# Substitutions in an antibody Fv modelled against a Clostridium DUF1450 protein

The starting design was an antibody Fv directed at a DUF1450 domain-containing protein from Clostridium. All structures and outcomes described here were computed, not measured.

Target sequence: MSKKVSFCMCNEGYEKLMEKVKEIHGDFVITENKCIGVCNLCGYKYIARVDGKLIESEDIEEAYNLIEASIRA

Starting design: VH: EVQLVQSGAEVKKPGASVKVSCKASGYTFTSYFMHWVRQAPGQGLEWIGGINPANGKTYYRRKFQGRVTMTADTSTSTVYMELSSLRSEDTAVYYCAREVFDVDIMSSALGYWGQGTLVTVSS VL: DVQVTQSPSSLSASVGDRVTITCRSSQSISSSSGSNSLSWYLHKPGKAPQLLIYDASTRASGVPDRFSGSGSGTDFTLTISSLQPEDFATYYCLQRYGDTDTFGQGTKVEIK

Structure prediction before any mutation:
Amino acid sequence: MSKKVSFCMCNEGYEKLMEKVKEIHGDFVITENKCIGVCNLCGYKYIARVDGKLIESEDIEEAYNLIEASIRA
Amino acid sequence: EVQLVQSGAEVKKPGASVKVSCKASGYTFTSYFMHWVRQAPGQGLEWIGGINPANGKTYYRRKFQGRVTMTADTSTSTVYMELSSLRSEDTAVYYCAREVFDVDIMSSALGYWGQGTLVTVSS
Amino acid sequence: DVQVTQSPSSLSASVGDRVTITCRSSQSISSSSGSNSLSWYLHKPGKAPQLLIYDASTRASGVPDRFSGSGSGTDFTLTISSLQPEDFATYYCLQRYGDTDTFGQGTKVEIK
């Protein structure tokens, strides 16, 4: 099932997360924005949104796993 | 209600610098990206750049790289734009604009705008 | 940098007319690569710009339904189905490509 995933461009390390999602889910709408409504988290956590649902984690590998889990839900 | 209130008009000589402020209220200041846009007389809108107020990360249009500096002061909920080495071509109305993000369609735009600040550069 | 060209640069119209403004960019907006989006703004002298349309076709809150947007890739259109007196203004598209936002040069809609 196709989903929409958005990343915050101000989030250090977001490119690696985004590229992994693109590689596996090439048919998804994958965007990056300067703001996904939680810029306050960008300096402290890895963040993304999957169909609007906020994903956040202090650990990049956990963030990726949470993104993939939200995709499968 | 979201409000962006900018500092007053400035008159500068060529070669000087100007620092325009944008005080935000009605929302969590650090949650949203802030942009700066200008319009010179007889010209269209021109995006200058913007800043993430939470961590200070900036993005500048290449044309302004090296002359513009944007900063944020979270204690006063204020964003600043400083433009140096002013030329007559920098005469313009300068606007701050807050990004909005629509979580349902996951897209953004410049949804809230300050009232504008006229900066005049003349000899 | 991305080049964004609006057409026409100006037009004259009467109240009640259907108005169409186009925006063309030198780079395609792609849903599968990066932060690429298009939005439309209305600007009147002495006032701040006002967001009308974002994500090519979504109306901002409070924007009348006579305003509509369409398009994809490099070609986008703003349509005003029945021009009202308050709609005489300059209209701008804004394309986000990567980390850069670029305005079109503007389309001035004048009373005939």
């Amino acid at each position: 099932m196709s989903k929409k995933v958005s990343f915050c461009m101000c989030n250090e390390g977001y490119e690696k997360l985004m590229e992994k999602v693109k590689e596996i889910h090439g048919d998804f709408v994958i965007t990056e924005n300067k703001c996904i409504g939680v810029c306050n988290l960008c300096g402290y956590k890895y963040i993304a949104r999957v169909d609007g649902k906020l994903i956040e984690s202090e650990d990049i590998e956990e963030a990726y796993n949470l993104i993939e889990a939200s995709i499968r839900a | 209600e979201v409000q962006l209130v900018q500092s007053g008009a400035e008159v500068k000589k060529p070669g000087a610098s100007v620092k325009v402020s944008c005080k935000a209220s009605g929302y969590t200041f650090t949650s949203y990206f802030m942009h700066w846009v200008r319009q010179a007389p007889g010209q269209g809108l021109e995006w200058i750049g913007g800043i993430n107020p939470a961590n200070g990360k900036t993005y500048y249009r290449r044309k302004f790289q090296g002359r513009v500096t944007m900063t944020a002061d979270t204690s006063t909920s204020t964003v600043y734009m400083e433009l140096s080495s002013l030329r007559s071509e920098d005469t313009a109305v300068y606007y701050c604009a807050r990004e909005v993000f629509d979580v349902d369609i996951m897209s953004s735009a410049l949804g809230y705008w300050g009232q504008g600040t006229l900066v005049t550069v003349s000899s | 940098d991305v080049q964004v060209t609006q057409s026409p640069s100006s037009l004259s119209a009467s109240v009640g007319d259907r108005v169409t403004i186009t925006c063309r960019s030198s780079q395609s907006i792609s849903s599968s690569s990066g932060s690429n989006s298009l939005s439309w703004y209305l600007h009147k002298p002495g006032k701040a710009p006002q967001l009308l349309i974002y994500d090519a076709s979504t109306r901002a809150s409070g924007v009348p339904d006579r305003f509509s947007g369409s398009g994809s890739g490099t070609d986008f259109t703003l349509t005003i189905s029945s021009l009202q007196p308050e709609d005489f203004a300059t209209y701008y598209c804004l394309q986000r490509y990567g980390d850069t936002d670029t305005f079109g040069q503007g389309t001035k809609v004048e009373i005939k």

Binder residues carry the prefix H: (heavy chain) or L: (light chain), and target residues carry none. Numbering runs sequentially along each chain.

In the starting model, CDR-H1 lay along the target segment from K34 to N40, and CDR-H2 gathered around C10. CDR-H3 reached toward the strands, placing H:F101 against N33, I36 and R49, and H:M106 against K4, V5, S6, R49, D51 and G52. The light chain met E32 through CDR-L1 and K34 through CDR-L3.

## Step 1: H:E99L + L:G34S

H:E99L + L:G34S ranked far worse than the starting design. H:E99 had rested against C35, while L:G34 had only grazed I30, T31 and E32. The variant could not be placed reliably on the target, so its contacts offered no explanation, and the pair was dropped.

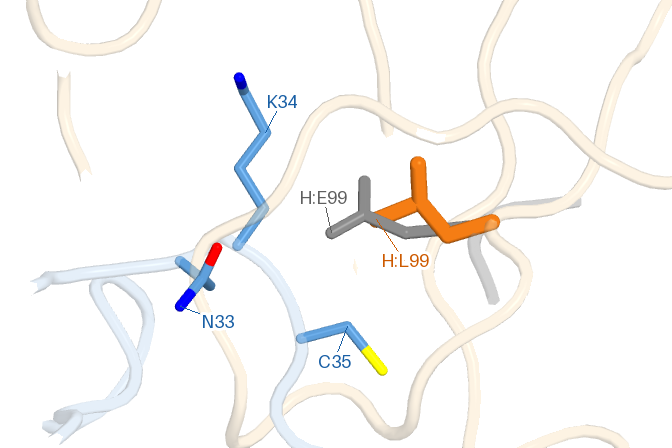
H:E99L near N33, K34 and C35, with the variant laid onto the earlier pose, the old side chain in gray, the new one in orange and target residues in blue. Throughout, dashed lines are the polar contacts of just the one model drawn; the discussion ignores those that don't recur across predictions.

## Step 2: H:T30R + L:S35R + L:R96Y

The calculation strongly disfavored H:T30R + L:S35R + L:R96Y. Originally, H:T30 and L:S35 had hydrogen-bonded to the backbones of N40 and E32, respectively, and L:R96 had sat near the like-charged K34. Any relief of that repulsion may have been outweighed by bulky new arginines, but the variant's pose was too uncertain to tell.

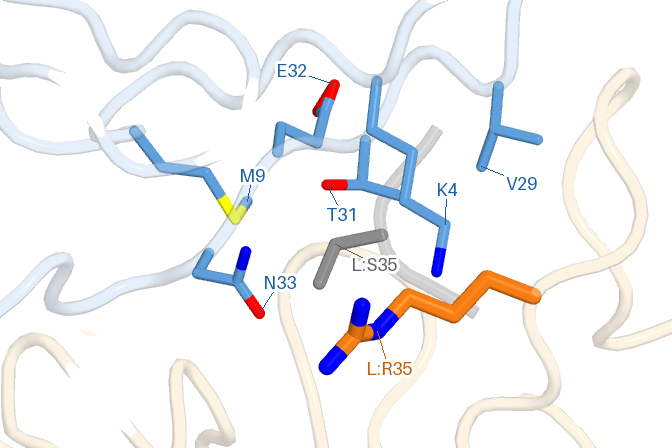
L:S35R laid onto the earlier pose, with K4, T31, E32 and N33.

## Step 3: H:F101M + L:G34N

H:F101M + L:G34N was predicted to destabilize the complex greatly. It exchanged the ring that lay against N33, I36 and R49 for a flexible chain, and enlarged a glycine at the edge of the interface. No dependable pose emerged, and either substitution could have been responsible.

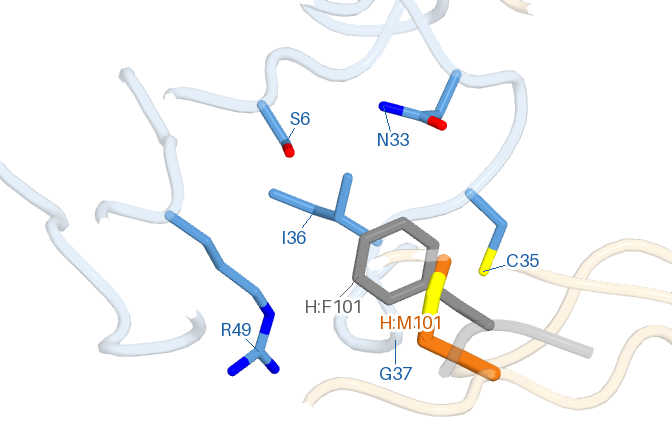
H:F101M among N33, I36 and R49.

## Step 4: H:N55L + H:S108T + L:D101Q

With H:N55L + H:S108T + L:D101Q, the design ranked far worse. H:N55 had lightly touched C10, C42 and G43, H:S108 had hydrogen-bonded to N33, and L:D101 had formed a salt bridge with K34. Neutral glutamine cannot preserve that charge pair, a plausible cost, although the new contacts could not be modelled with confidence.

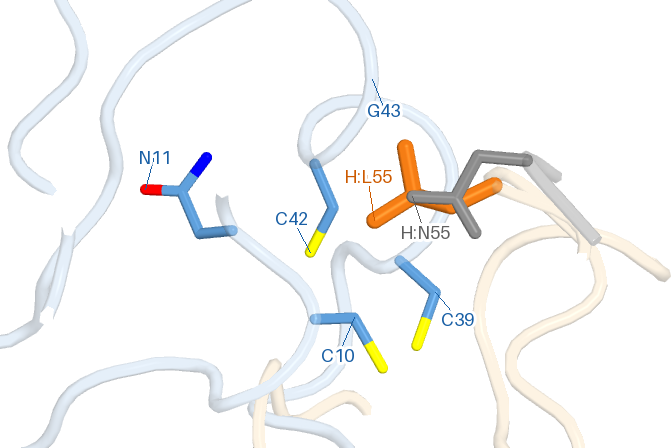
H:N55L laid onto the earlier pose, near C10, C42 and G43.

## Step 5: H:T30A + H:E99I

H:T30A + H:E99I was heavily disfavored. H:T30 had bonded to N40 through its backbone, which alanine could also do, and H:E99 had contacted C35. As in step 1, a variant with a hydrophobic residue at H:99 found no reliable placement. This hinted that the glutamate mattered, though it was never changed alone.

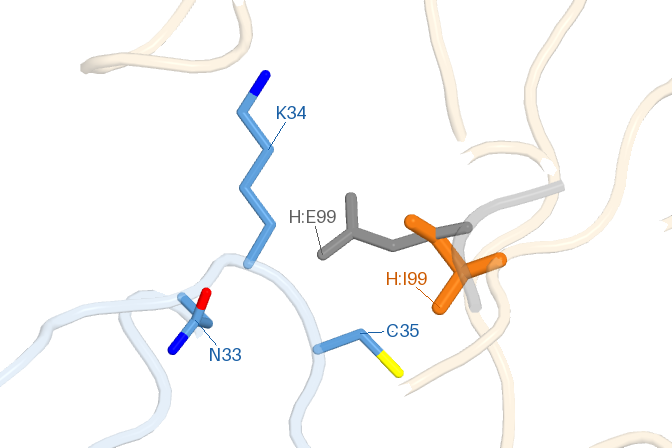
H:E99I beside N33, K34 and C35.

## Step 6: H:F33V

H:F33V ranked worse, leaving the starting design as the best design so far. Phenylalanine had spanned C10 and K34, whereas valine contacted K34 and C35. The contact of H:A54 with N40 and the hydrogen bond from H:Y59 to the M9 backbone also disappeared. The broad ring probably helped seat the heavy chain against the C10 loop.

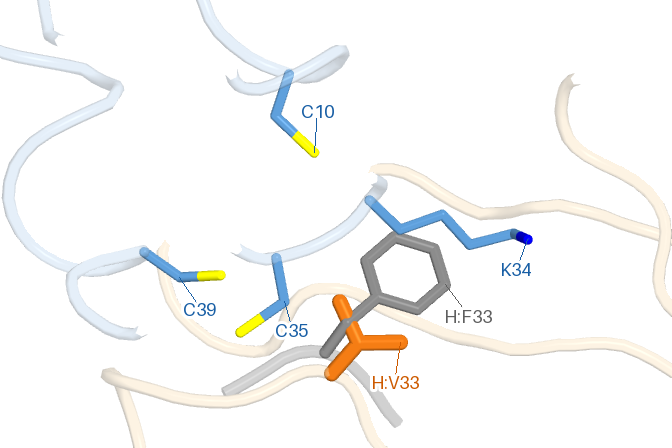
H:F33V with C10, K34, C35 and C39.

## Step 7: H:M106Q

H:M106Q was predicted to stabilize the complex and was carried forward. Glutamine kept the methionine's contacts except V5, and added hydrogen bonds to S6 and the backbones of K4, D51 and G52. Elsewhere, H:V103 gained contact with G52, and H:S108 lost its bond to N33. An amide of similar length apparently suited this site because it could pair with polar groups that methionine merely covered.

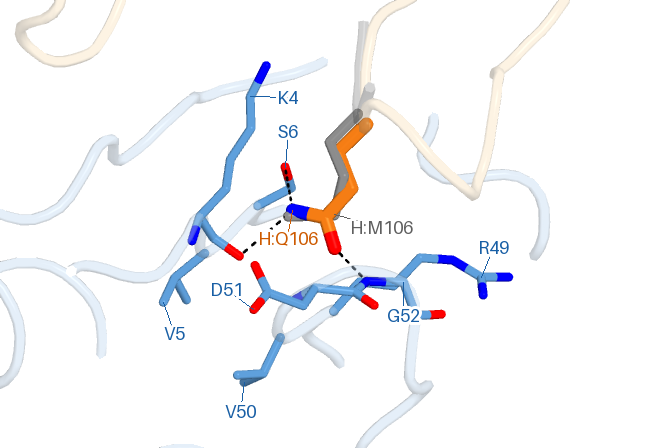
H:M106Q among K4, S6, R49, D51 and G52.

## Step 8: H:S31T + L:S31R

The calculation favored H:S31T + L:S31R, and the variant became the best design so far. H:T31 kept the backbone hydrogen bond with C39 but lost the serine's bond to N40. L:R31 brushed I30 as well as V29, and H:F33 gained contact with C35. These small shifts did not clearly explain the gain or assign it to either substitution.

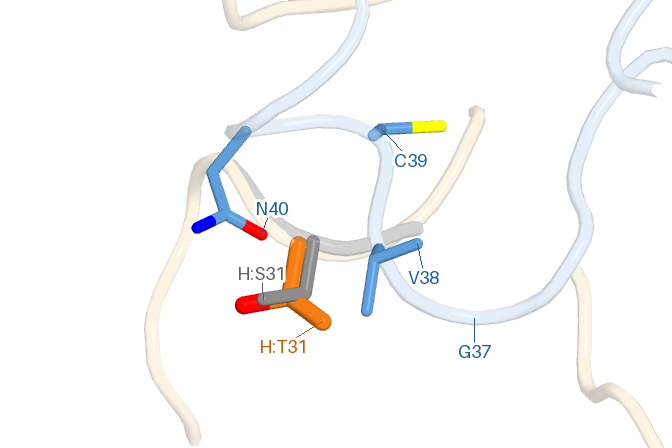
H:S31T alongside G37, V38, C39 and N40.

## Step 9: H:S108A + L:R31S

H:S108A + L:R31S ranked far worse than the step 8 design. Alanine lost the serine's slight contact with N33, and L:S31 grazed T31 in place of V29 and I30. The larger losses lay elsewhere: hydrogen bonds from H:Y59 to M9 and from the H:Q106 backbone to K4, and the contact of H:V103 with G52. The pair may have altered how the whole Fv sat.

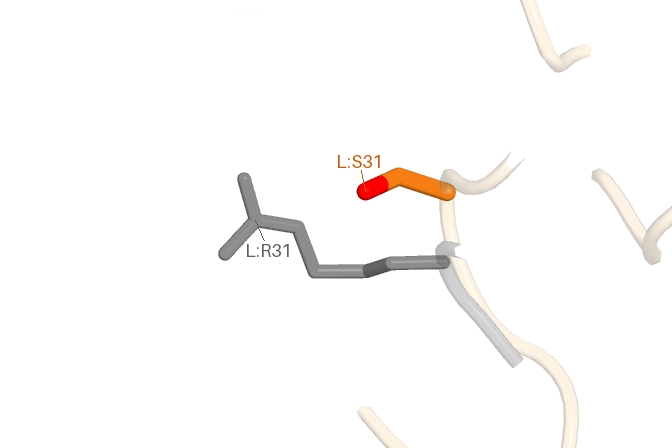
L:R31S, with the old binder laid onto the new pose and no target residue close enough to be drawn.

## Step 10: H:F101H

A large destabilization was predicted for H:F101H. Phenylalanine had lain against both I36 and R49, but histidine reached only I36. H:F33 moved from K34 to C39, and H:N52 left C10 and C39. New contacts of H:V103 with R49 and H:Q106 with T31 did not compensate. The smaller, more polar ring probably filled this site less well.

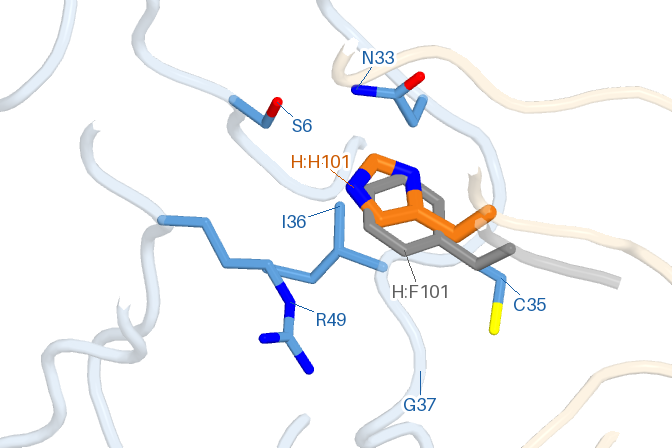
H:F101H near N33, I36 and R49.

## Step 11: H:S108L

H:S108L was strongly disfavored by the calculation. Serine had only skimmed N33, whereas leucine pressed against N33 and C35, and H:Q106 lost its hydrogen bond to the D51 backbone. The added bulk may have displaced CDR-H3, gaining local contact at the expense of the neighboring polar fit.

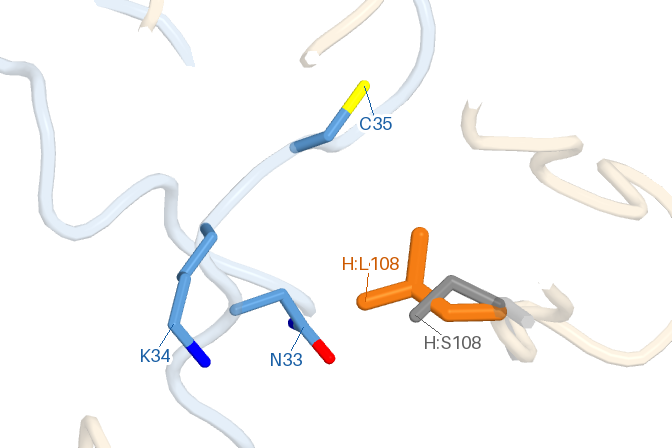
H:S108L next to N33, K34 and C35.

## Step 12: H:Y59T + L:G34A

H:Y59T + L:G34A ranked worse, and the step 8 design was retained. Threonine kept the tyrosine's contact with K34 but reached neither C10 nor the M9 backbone. L:A34 lost the glycine's faint contacts, and H:F33 left C35. A new salt bridge from H:K57 to E12 and contact of L:D99 with M9 were not enough. Lost reach at H:59 was a likely contributor, but was not isolated.

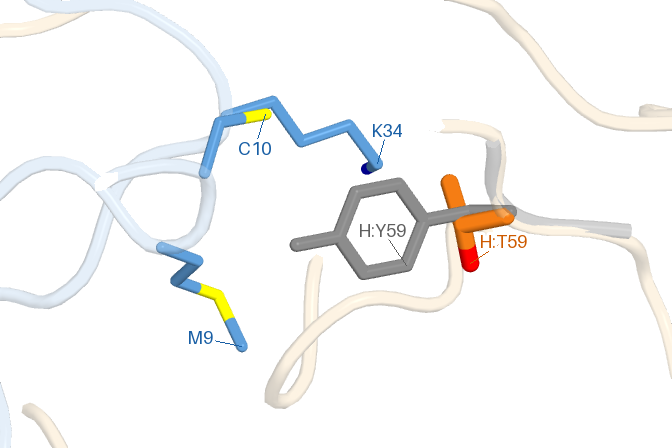
H:Y59T with M9, C10 and K34.

## Step 13: H:A54G + L:R96E + L:G98Y

H:A54G + L:R96E + L:G98Y was favored, and all three substitutions were kept. L:E96 made no lasting target contact, but the positive charge beside K34 was gone, and L:Y98 hydrogen-bonded to that lysine through its backbone. Glycine at H:54 loosened the contact with N40.

Elsewhere, L:R31 settled against T31 and the L:G34 backbone bonded to K4, while the H:Q106 backbone released K4 and H:V103 left G52. A more hospitable environment for K34 was a reasonable explanation, though the individual contributions could not be separated.

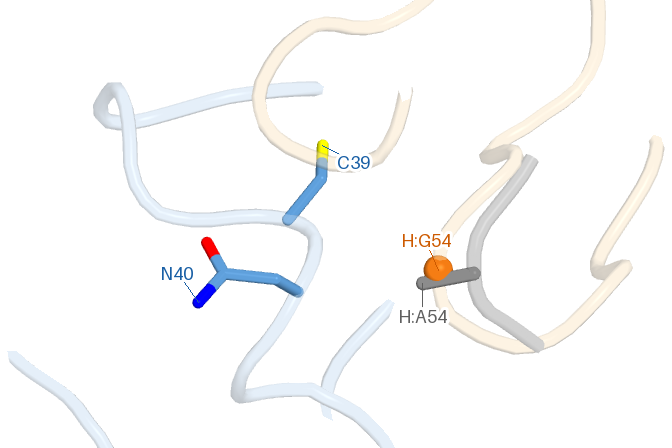
H:A54G beside C39 and N40.

## Step 14: H:N55Y + H:F101Y

Relative to the step 13 design, H:N55Y + H:F101Y was predicted to destabilize the complex. H:Y55 traded the asparagine's hydrogen bond to the C10 backbone for contact with G43. H:Y101 kept I36 and R49, left N33 and bonded to S6, while H:Q106 lost its own bond to S6 and L:G34 its bond to K4. The new hydroxyl may have competed with the glutamine, although the loss at C10 could equally have mattered.

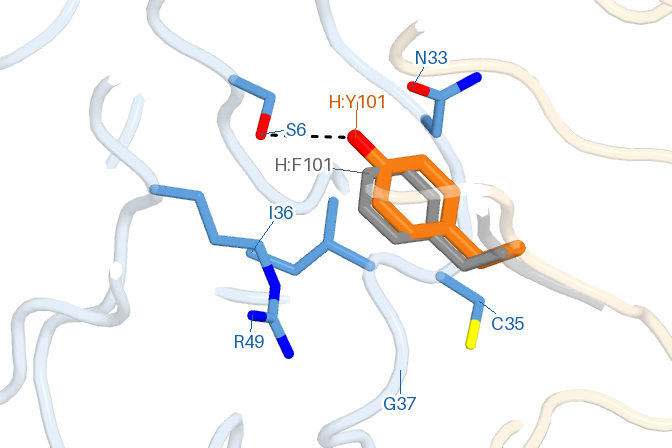
H:F101Y among S6, N33, I36 and R49.

## Step 15: H:F101L

H:F101L ranked far worse. Leucine retained I36 but lost N33 and R49, and H:Q106 lost its contact with D51 and its hydrogen bonds to the D51 and G52 backbones. Together with the histidine result, this suggested that neither hydrophobicity nor a ring alone sufficed, and that the site preferred a broad, nonpolar aromatic face.

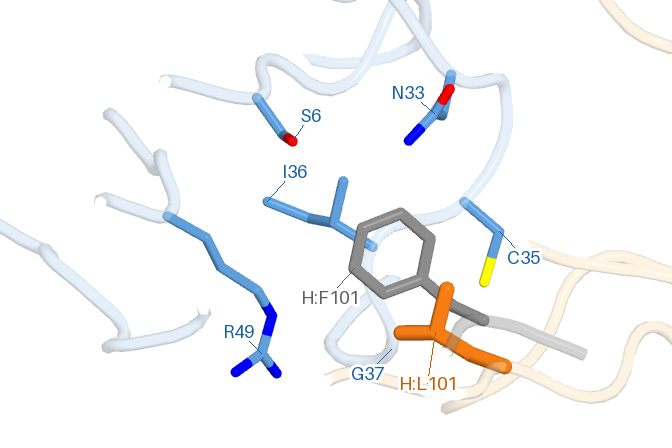
H:F101L with N33, I36 and R49.

## Step 16: H:T30N + H:T31W

H:T30N + H:T31W left the ranking about the same and was not adopted. The backbone hydrogen bonds with N40 and C39 survived. H:N30 gave up the threonine's packing against N40, while H:W31 lay against N40, hydrogen-bonded to it and added a backbone bond with V38. Reliance on main-chain pairing may explain why such different side chains were tolerated.

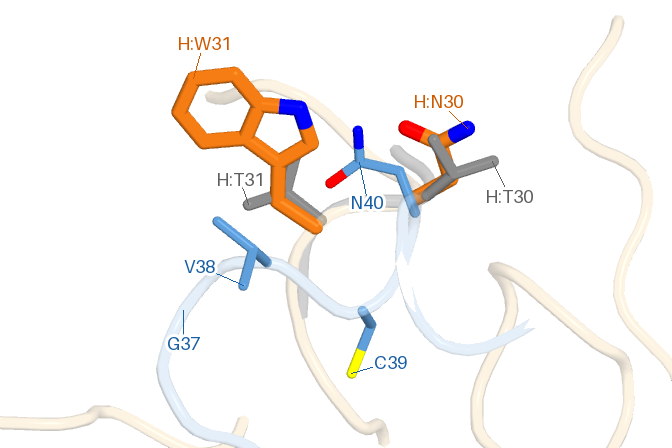
H:T30N + H:T31W along G37, V38, C39 and N40.

## Step 17: H:G54R + L:S35T + L:Y97M

The calculation disfavored H:G54R + L:S35T + L:Y97M. All three original residues had touched the target only lightly. H:R54 now lay against C39, N40 and Y44, L:T35 bonded to K4 and contacted T31, and H:Y59 and L:D99 gained packing with M9. However, L:M97 lost touch with M9, and L:G34 lost its bond to K4. The contacts, mostly gains, did not account for the outcome.

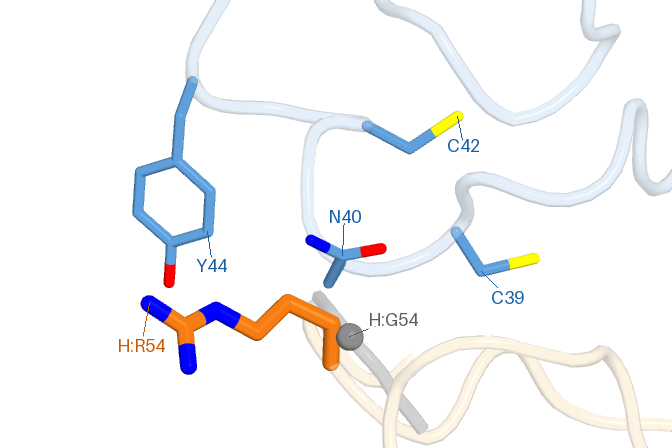
H:G54R near C39, N40, C42 and Y44.

## Step 18: H:V103I + L:R31S + L:D99E

H:V103I + L:R31S + L:D99E ranked about level with the best design so far and was not kept. H:I103 reached G52 as well as R49, and L:E99 preserved the backbone bond to K34. L:S31 only brushed V29 and I30, where arginine had covered I30, T31 and E32. Gains and losses may have cancelled. The result also cautioned against blaming step 9 on L:R31S alone.

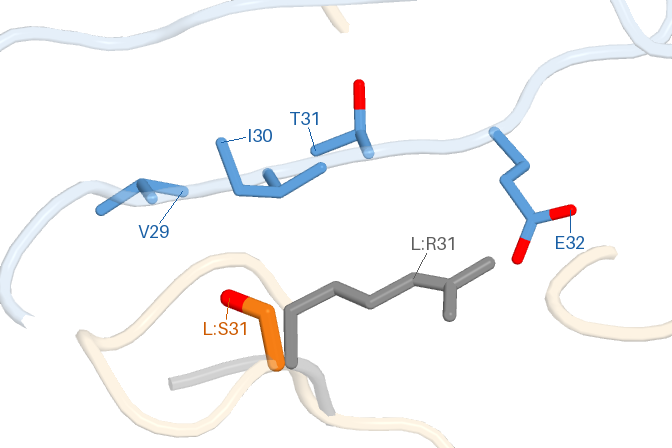
L:R31S beside V29, I30, T31 and E32.

## The final design and what the target favored

The best design overall came from step 13 and carried H:S31T + H:A54G + H:M106Q + L:S31R + L:R96E + L:G98Y. It ranked far better than the starting design, and its interface was predicted with confidence.

Final design: VH: EVQLVQSGAEVKKPGASVKVSCKASGYTFTTYFMHWVRQAPGQGLEWIGGINPGNGKTYYRRKFQGRVTMTADTSTSTVYMELSSLRSEDTAVYYCAREVFDVDIQSSALGYWGQGTLVTVSS VL: DVQVTQSPSSLSASVGDRVTITCRSSQSISRSSGSNSLSWYLHKPGKAPQLLIYDASTRASGVPDRFSGSGSGTDFTLTISSLQPEDFATYYCLQEYYDTDTFGQGTKVEIK

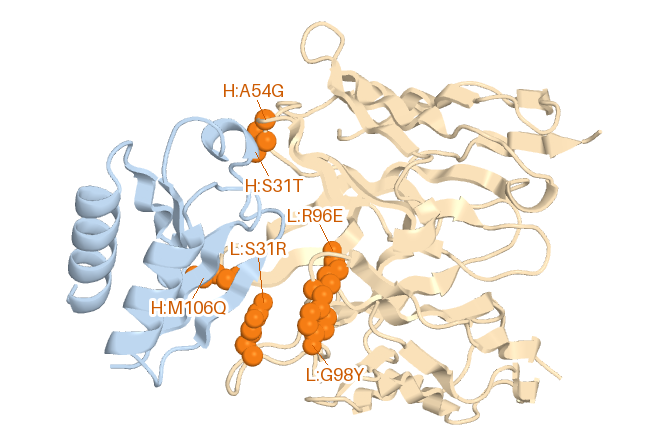
The whole final complex, with the target in pale blue, the binder in pale orange and side chains that differ from the start as orange spheres.

In CDR-H3, the predictions favored phenylalanine at H:101, spanning N33, I36 and R49, and glutamine at H:106, bonding to S6 and the backbones of K4, D51 and G52. H:M106Q was the only gain traced to a single substitution. Around C10 and K34, they favored the aromatic residues H:F33 and H:Y59, accompanied by the amides of H:N52 and H:N55.

The preferred setting for K34 included a salt bridge from L:D101, backbone hydrogen bonds from L:Y98 and L:D99, and no positive charge at L:96, although this evidence came from combined substitutions. H:30 and H:31 held N40 and C39 mainly through the backbone and allowed more freedom of side chain.

The predictions argued against shrinking the aromatic residues at H:33 and H:101 or putting a bulky residue in place of H:S108. Less directly, they argued against hydrophobic replacements for H:E99 and against any of the side chains tried at L:G34. Added contact alone was not reliably favored, particularly when it came with the loss of hydrogen bonds from H:Q106.